The target is an SCP2 domain-containing protein from the alga Chloropicon, possibly just one domain of it.

Target sequence: MAASTELLKGLEKALESQGEKLVKMFKGVALFKIDGKTFLLDLKNGKGKIHFDRTDDPKPDVTLTMSDDVFVKLASGKLQPQMAFIQGKLKISGNIALSMKLTPVLKAAQPKASL

The binder is a three-helix miniprotein of 64 residues.

Starting sequence: MPEDDRDLREIAREIKERIRNAPPPQRRIRIRRVREFIRAFERSGDKDEAVRLFVRLLRRVEAD

A model of the two together, with the target as the first chain:
């Protein structure tokens, strides 16, 4: 069982409870490619949505490719996107500035991140 | 104040010169990736923030 699976469950719960806040924080669409798995995080409008069965509807503003371990480190704040890119652990395509806003969004998915 | 930006660019030049003179191969690759990241950031972000980010990233590469 990959640690990213628990993060995705937490993110779905965060969308139910605080999705509008996350949309205001990110204002975009991110496609994640994690060890061959994909999901589309739509935080452009409304309360947001996660799509596991598509990669381009809505069209992503940024696409991020990484390992499961890197995803967990980004979500916990142990690794910043800019450093992961520089270390060759993260590939970013599209709106790179938007990728820098992902850490607070992913931290909201962690069980201990609720306030 | 624009003075902070001007100071930061000089600091960045000094760091790049130190690293360029005798770098391990790994640092040369990381400097290239810093430049790639900053160039992309400038296209989609604030140019003044890009200078500050550039210095910050160069310092991290030098410390590594």
């Amino acid at each position: 069982m990959a640690a990213s699976t628990e993060l995705l469950k937490g993110l779905e719960k965060a969308l139910e409870s605080q999705g509008e806040k996350l949309v205001k924080m990110f204002k975009g669409v991110a496609l994640f490619k994690i060890d061959g798995k994909t999901f589309l995080l739509d935080l452009k409008n409304g309360k947001g949505k996660i799509h596991f069965d598509r990669t381009d509807d809505p069209k992503p503003d940024v696409t991020l490719t990484m390992s499961d371990d890197v995803f967990v480190k980004l979500a916990s704040g142990k690794l910043q996107p800019q450093m992961a890119f520089i270390q060759g652990k993260l590939k970013i395509s599209g709106n790179i500035a938007l990728s820098m806003k992902l850490t607070p969004v992913l931290k909201a998915a962690q069980p201990k991140a609720s306030l | 104040m624009p003075e902070d930006d001007r100071d930061l660019r000089e600091i960045a030049r000094e760091i790049k010169e130190r690293i360029r003179n005798a770098p391990p191969p790994q640092r040369r690759i990381r400097i290239r990736r810093v430049r790639e990241f900053i160039r992309a950031f400038e296209r989609s972000g604030d140019k003044d923030e890009a200078v500050r980010l550039f210095v910050r990233l160069l310092r991290r590469v030098e410390a590594d």

The site is a largely nonpolar, helical surface, with the target's Q82, M83, F85 and I86 on one side and I96, A97 and M100 on the other. Every target residue named here is numbered 80 or above, and lower numbers belong to the binder. All structures and binding changes come from computer predictions of the interface, not from measurements. Each mutant is made from, and compared with, the working design, the best one so far.

Q: P2, in the first helix, has no steady target contact. Would P2T change predicted binding?

A: Yes, it is predicted to bind more weakly. The mutant cannot be placed reliably on the target, and the contacts do not explain why.

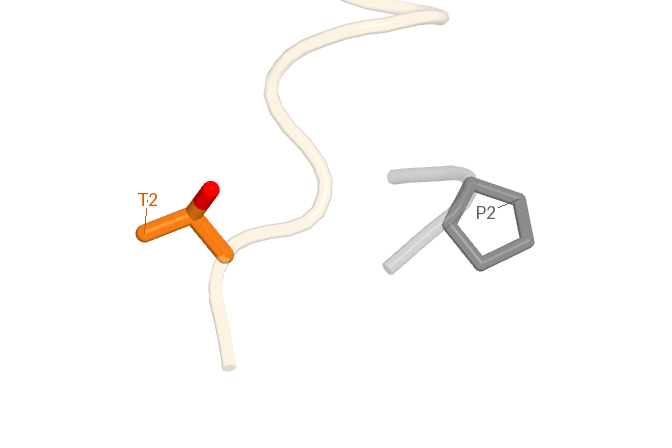
P2T overlaid on the earlier pose, with the old side chain gray, the new one orange, and no target residue (blue in these close-ups) near enough to draw. The close-ups each come from a single predicted structure, whose polar contacts are dashed; the text counts only contacts that most of the models share.

Q: F37, in the second helix, lies against Q82, F85, I96 and M100. Should F37Q bind more tightly or more loosely?

A: More loosely, by prediction, and with no dependable pose. A polar amide is probably a poor partner for this greasy patch.

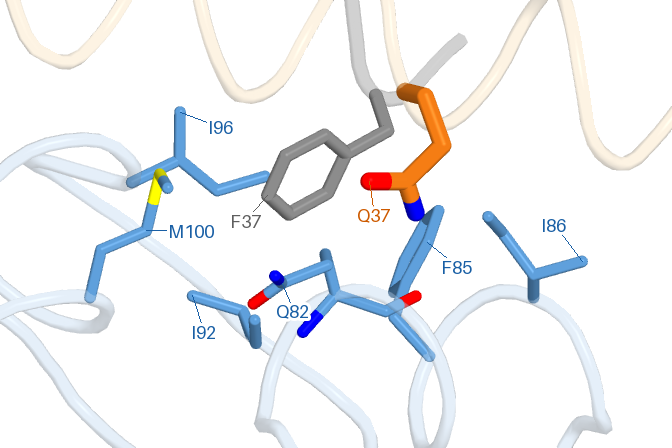
F37Q overlaid on the earlier pose, near Q82, F85, I96 and M100.

Q: R30 and V34, in the second helix, both rest on I86. Does the mutant with R30T and V34F outperform the working design?

A: No, it underperforms in the model, which leaves its position uncertain. Threonine may be too short to reach I86, or phenylalanine too bulky to fit beside it; the effects cannot be separated.

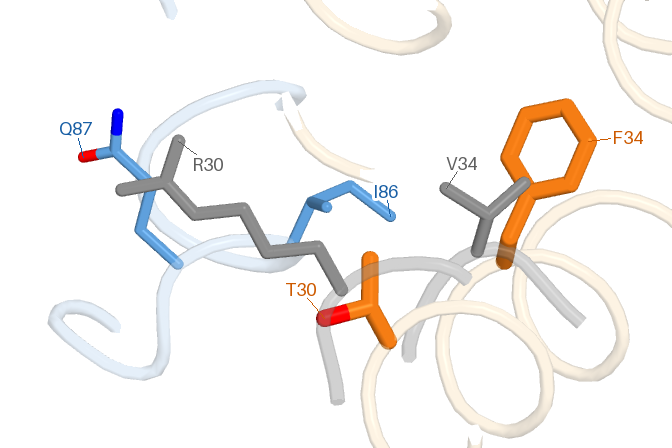
R30T and V34F with I86 and Q87.

Q: L57, in the third helix, touches Q82 and I86. Would you expect L57Y to help the binder engage?

A: No, it is expected to hinder engagement. No clear binding arrangement emerges, perhaps because the larger, hydroxyl-bearing ring does not fit where leucine does.

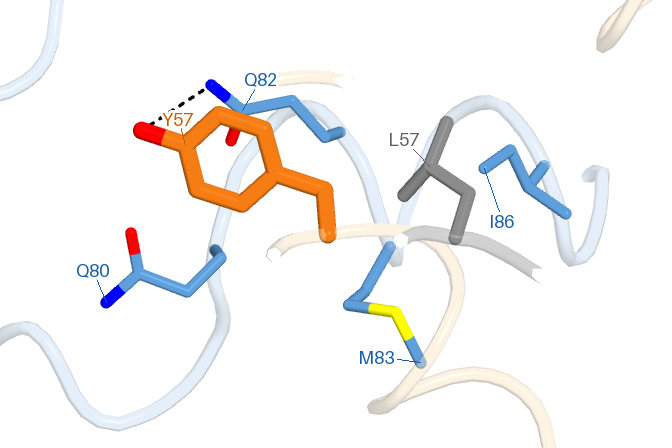
L57Y with Q80, Q82, M83 and I86.

Q: S44, in the second helix, hydrogen-bonds to the backbone of A97. Does S44A improve predicted binding?

A: No, computed binding is worse, and the pose becomes doubtful. Alanine has no hydroxyl, so losing that bond is a plausible cause. The starting sequence is still the working design.

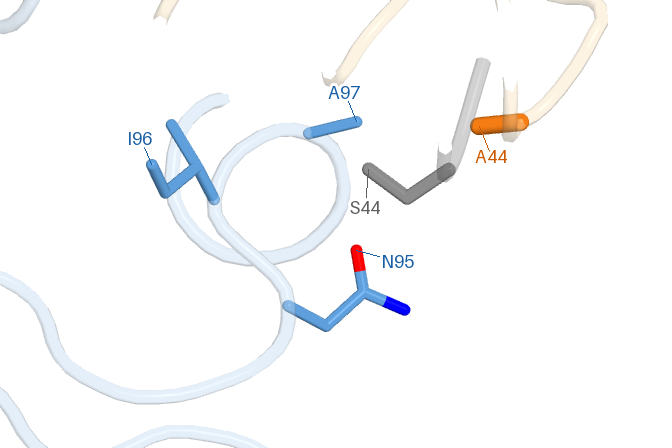
S44A with N95, I96 and A97.

Q: A40, in the second helix, sits against I96, while A50, in the third, has no steady contact. Do A40G and A50N together hurt predicted binding?

A: No, they are predicted to help, and both enter the working design. G40 only grazes I96, and N50 only grazes M100, but the binder shifts. In its first helix, I11 now meets Q80, and I15 meets M83 and I86. Meanwhile F37 and L53 leave M100, and L57 leaves Q82. The gain may come from recruiting the first helix, though neither replacement can be credited alone.

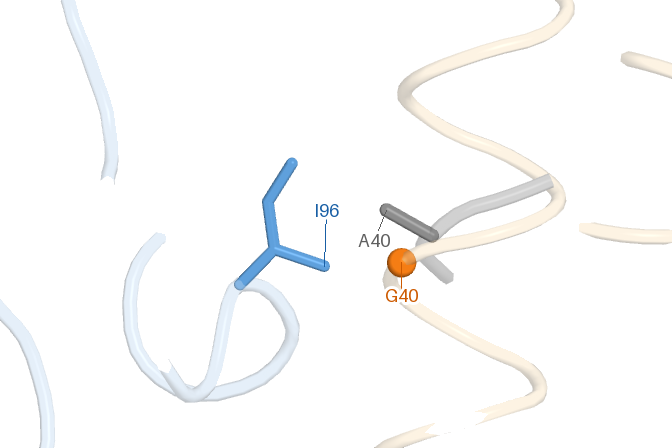
A40G with I96.

Q: L8, in the first helix, now contacts M100, and F37 contacts Q82, F85, I92 and I96. Would L8I with F37A change predicted binding?

A: No, the prediction is essentially the same, and the pair is not kept. I8 just brushes M100, A37 retains only F85, and E36 loses F85. The contacts do not explain this tolerance, but the ring at 37 appears dispensable in this setting.

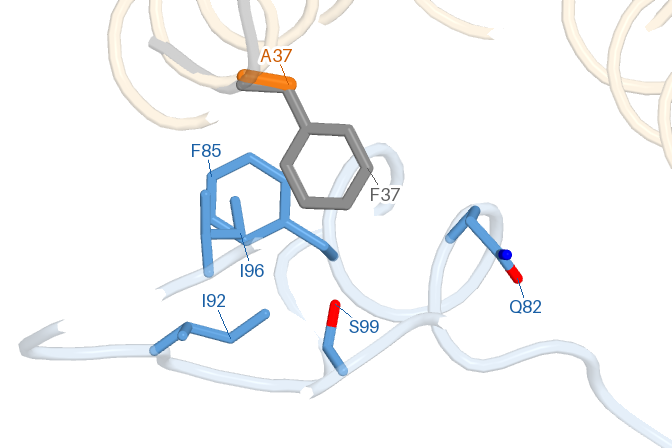
F37A with Q82, F85, I92 and I96.

Q: D7, in the first helix, makes no lasting target contact. Should D7K bind more tightly or more loosely?

A: More tightly, the model says, so K7 joins the working design. It lies near the target's K107, a like charge that would ordinarily repel it, so the contacts do not account for the gain.

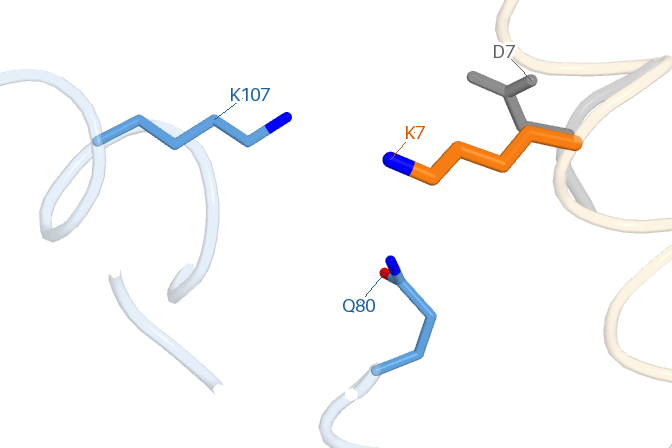
D7K with Q80 and K107.

Q: I11, in the first helix, leans on Q80 and Q82. Does I11Q outperform the working design?

A: No, it is predicted to underperform. Q11 keeps Q80 and hydrogen-bonds to Q82, but L8 loses M100 and F37 loses I86. The new bond apparently cannot make up for isoleucine's nonpolar bulk.

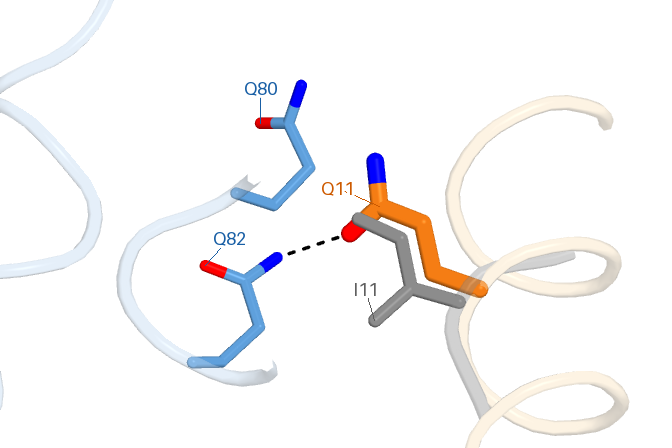
I11Q with Q80 and Q82.

Q: R30 touches I86, while R33, a turn further along, lies across F85 and I86 and hydrogen-bonds to the F85 backbone. Would you expect R30H with R33E to help engagement?

A: No, the pair should hinder it greatly, and the model finds no trustworthy pose. Glutamate cannot donate arginine's hydrogen bond, and histidine has less reach. Either loss could matter, as could the reduced positive charge.

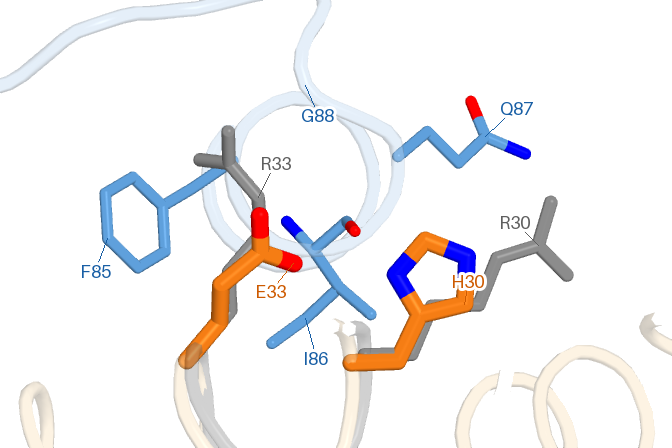
R30H and R33E overlaid on the earlier pose, near F85, I86, Q87 and G88.

Q: I11 remains against Q80 and Q82 in the working design. Does I11G improve predicted binding?

A: No, predicted binding is far worse, with no settled placement. Glycine removes the side chain and may loosen the helix. Together with I11Q, this suggests that the position needs a substantial nonpolar group.

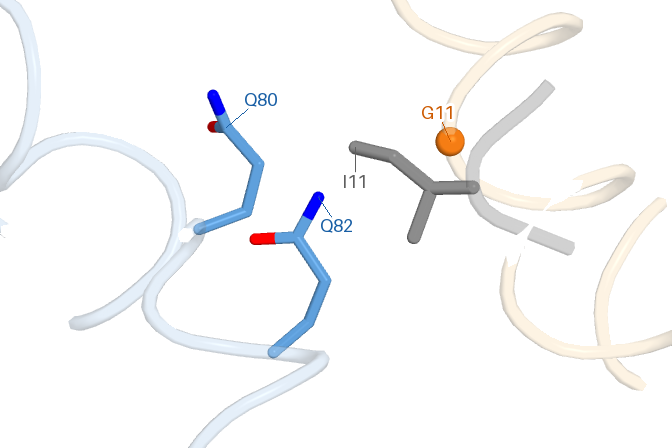
I11G with Q80 and Q82.

Q: V51, in the third helix, makes only glancing contact with M100. Does V51E hurt predicted binding?

A: Yes, it hurts in the model. E51 lies against M100 and forms a salt bridge with K101, but F37 loses I86, F41 loses I96 and D46 loses A97. The ion pair probably does not repay the packing disturbed elsewhere.

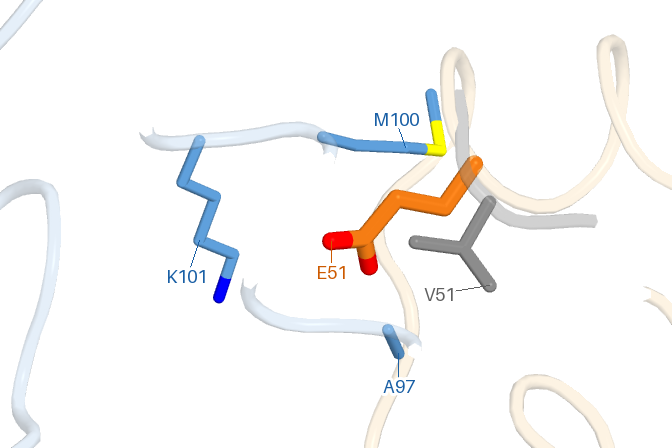
V51E with A97, M100 and K101.

Q: E14, in the first helix, skims M83. Would E14Q change predicted binding?

A: No, the computed result is about the same, and E14 stays. Q14 skims M83 too, so charge seems unimportant at this fringe.

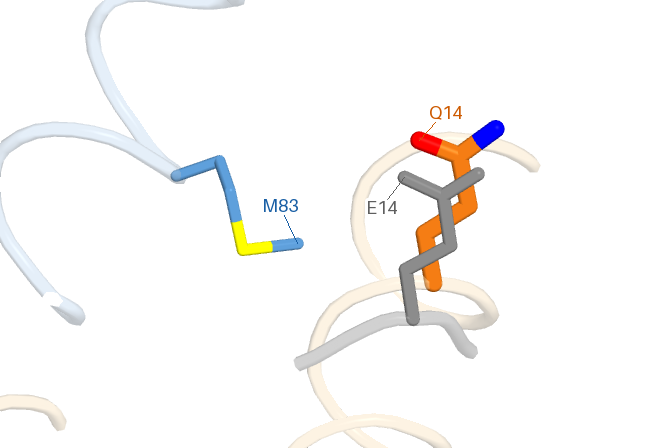
E14Q with M83.

Q: F41, in the second helix, covers I96, A97 and M100. Should F41L bind more tightly or more loosely?

A: Much more tightly, by prediction, and L41 enters the working design. Leucine keeps the same partners. F37 trades I86 for M100, I15 gains Q82, and R18 comes near the like-charged K89. A smaller side chain that is still hydrophobic may let the neighboring residues settle more snugly.

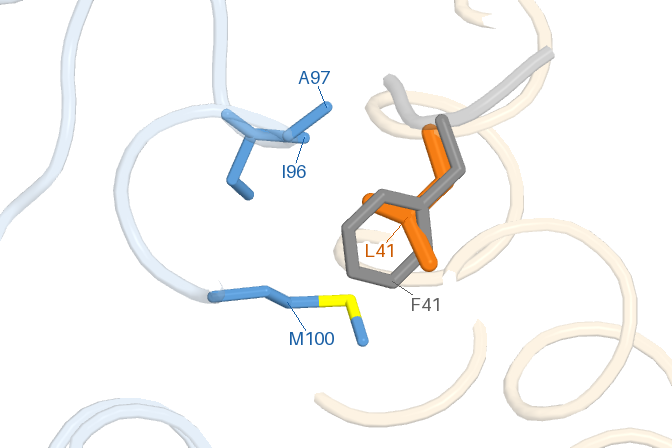
F41L with I96, A97 and M100.

Q: E36, in the second helix, rests against F85. Does E36Q outperform the working design?

A: No, they perform alike in the model, and E36 is retained. Q36 also rests on F85, suggesting that the contact uses the carbon chain the two residues share.

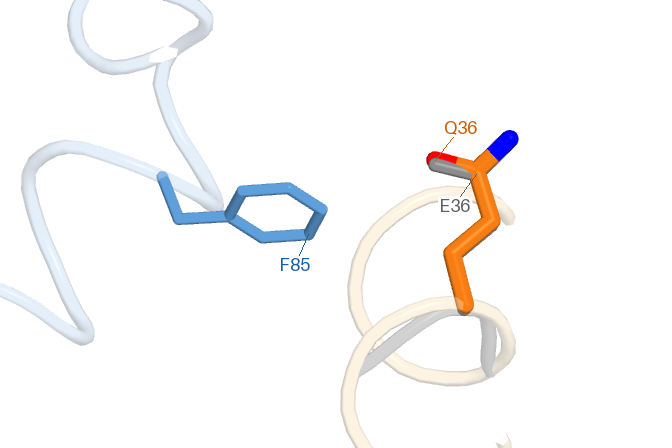
E36Q with F85.

Q: R33 hydrogen-bonds to the F85 backbone and touches F85, I86 and G88, while F37 meets Q82, F85, I96 and M100. Would you expect R33I with F37Q to help engagement?

A: No, a large loss is expected, and the binder's position is unresolved. Isoleucine cannot make the arginine's bond, and glutamine brings polarity to the nonpolar center. F37Q alone was unfavorable in the starting design, so R33I cannot be singled out.

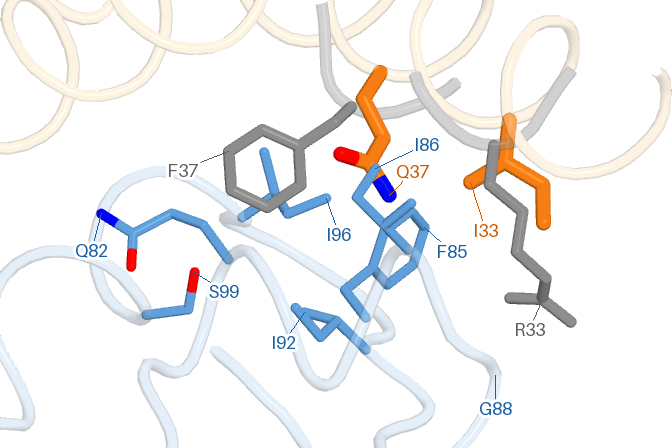
R33I and F37Q overlaid on the earlier pose, near F85, I86, G88 and I96.

Q: R60, in the third helix, touched M83 at the start but now has no steady partner. Does R60E improve predicted binding?

A: No, it is predicted to be roughly neutral and is not kept. E60 also stays clear of the target, which likely explains why reversing the charge matters so little.

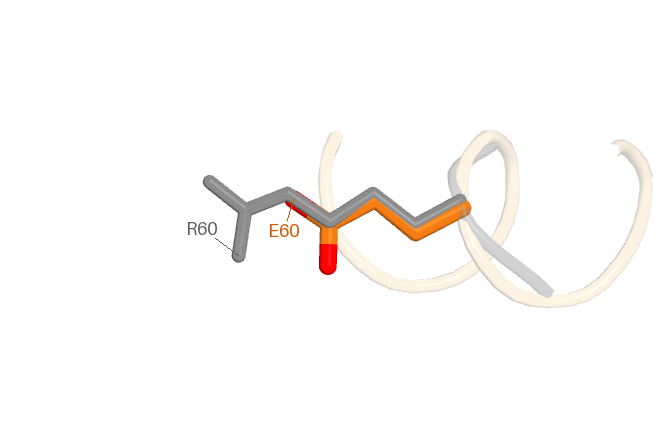
R60E, with no target residue near enough to draw.

Q: L41 sits on I96, A97 and M100, and N50 lightly touches M100. Do L41R and N50F together hurt predicted binding?

A: Yes, computed binding suffers badly, and no credible pose is found. Burying arginine's charge against a hydrophobic patch is a likely cost, although the bulky F50 may contribute.

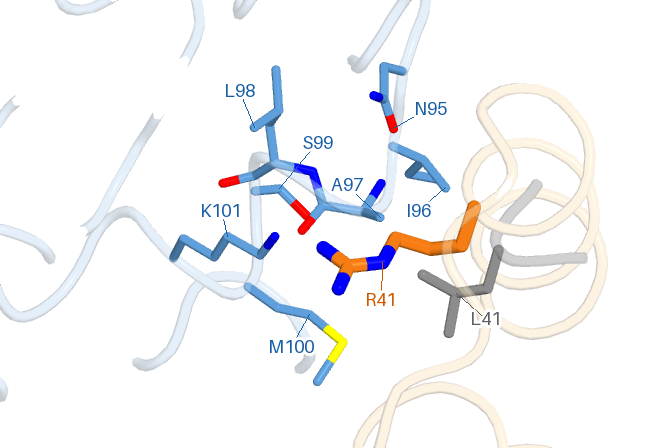
L41R overlaid on the earlier pose, near I96, A97, M100 and K101.

Q: V34 contacts I86, and F37 spans Q82, F85, I96 and M100. Would V34Y with F37I change predicted binding?

A: Yes, the mutant is predicted to bind far more weakly. Y34 touches I86 and hydrogen-bonds to its backbone, while I37 keeps only F85 and I96. The binder shifts: D48 and V51 reach K101, and the N50 backbone bonds to Q82, but L8 loses M100 and I11 loses Q80 and Q82. The large tyrosine may pry the first helix away, though F37I could share responsibility.

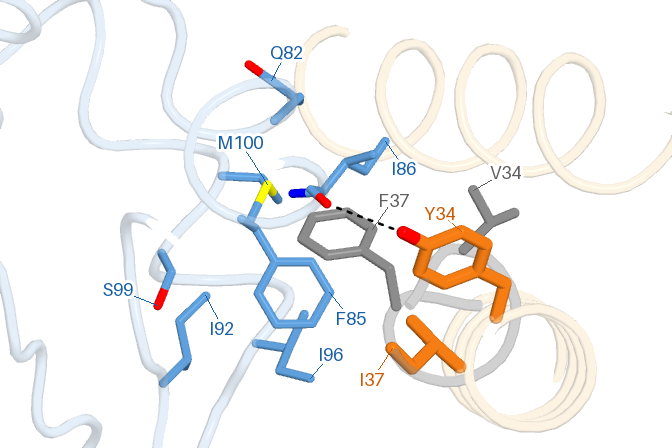
V34Y and F37I with Q82, F85, I86, I96 and M100.

The best design carries D7K, A40G, F41L and A50N. It is predicted to bind far better than the start, and its interface is modelled with confidence.

Final sequence: MPEDDRKLREIAREIKERIRNAPPPQRRIRIRRVREFIRGLERSGDKDENVRLFVRLLRRVEAD

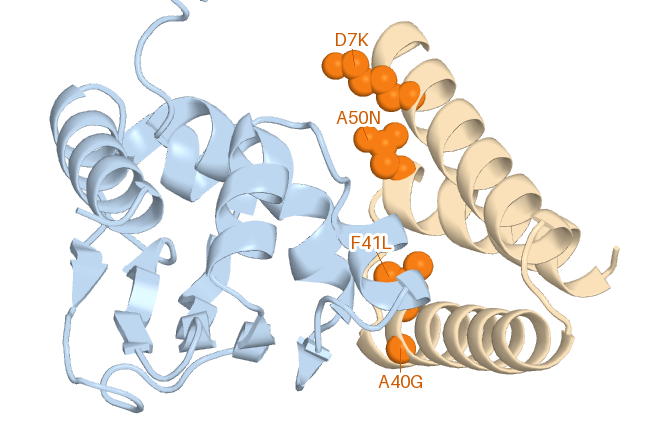
The final complex, with the target pale blue, the binder pale orange and the changed side chains as orange spheres.

The predictions favor a binder that covers the target's nonpolar surface with well-fitting hydrophobic side chains. Against I96, A97 and M100, position 41 does much better with leucine than phenylalanine. Position 11 favors isoleucine against Q80 and Q82, with L8 and I15 extending the first helix's contact to M100, M83 and I86. Position 37 favors a nonpolar residue over glutamine, though alanine was tolerated alongside L8I. G40 with N50, and K7, are favored for reasons less clear.

Around F85 and I86, the predictions support keeping R30, a compact V34, and R33 with its backbone hydrogen bond, although these were only changed in pairs. In the final model, D46 also forms a salt bridge with K101, and F54 meets Q82 and M100. Positions 14, 36 and 60 tolerate the changes of charge tried. The computed results argue against glutamine or glycine at 11 and, less certainly, charge at 41 or aromatic bulk at 34. In the starting pose they also disfavor tyrosine at 57 and losing S44 or P2. Above all, they discourage adding a hydrogen bond or salt bridge at the expense of packing elsewhere.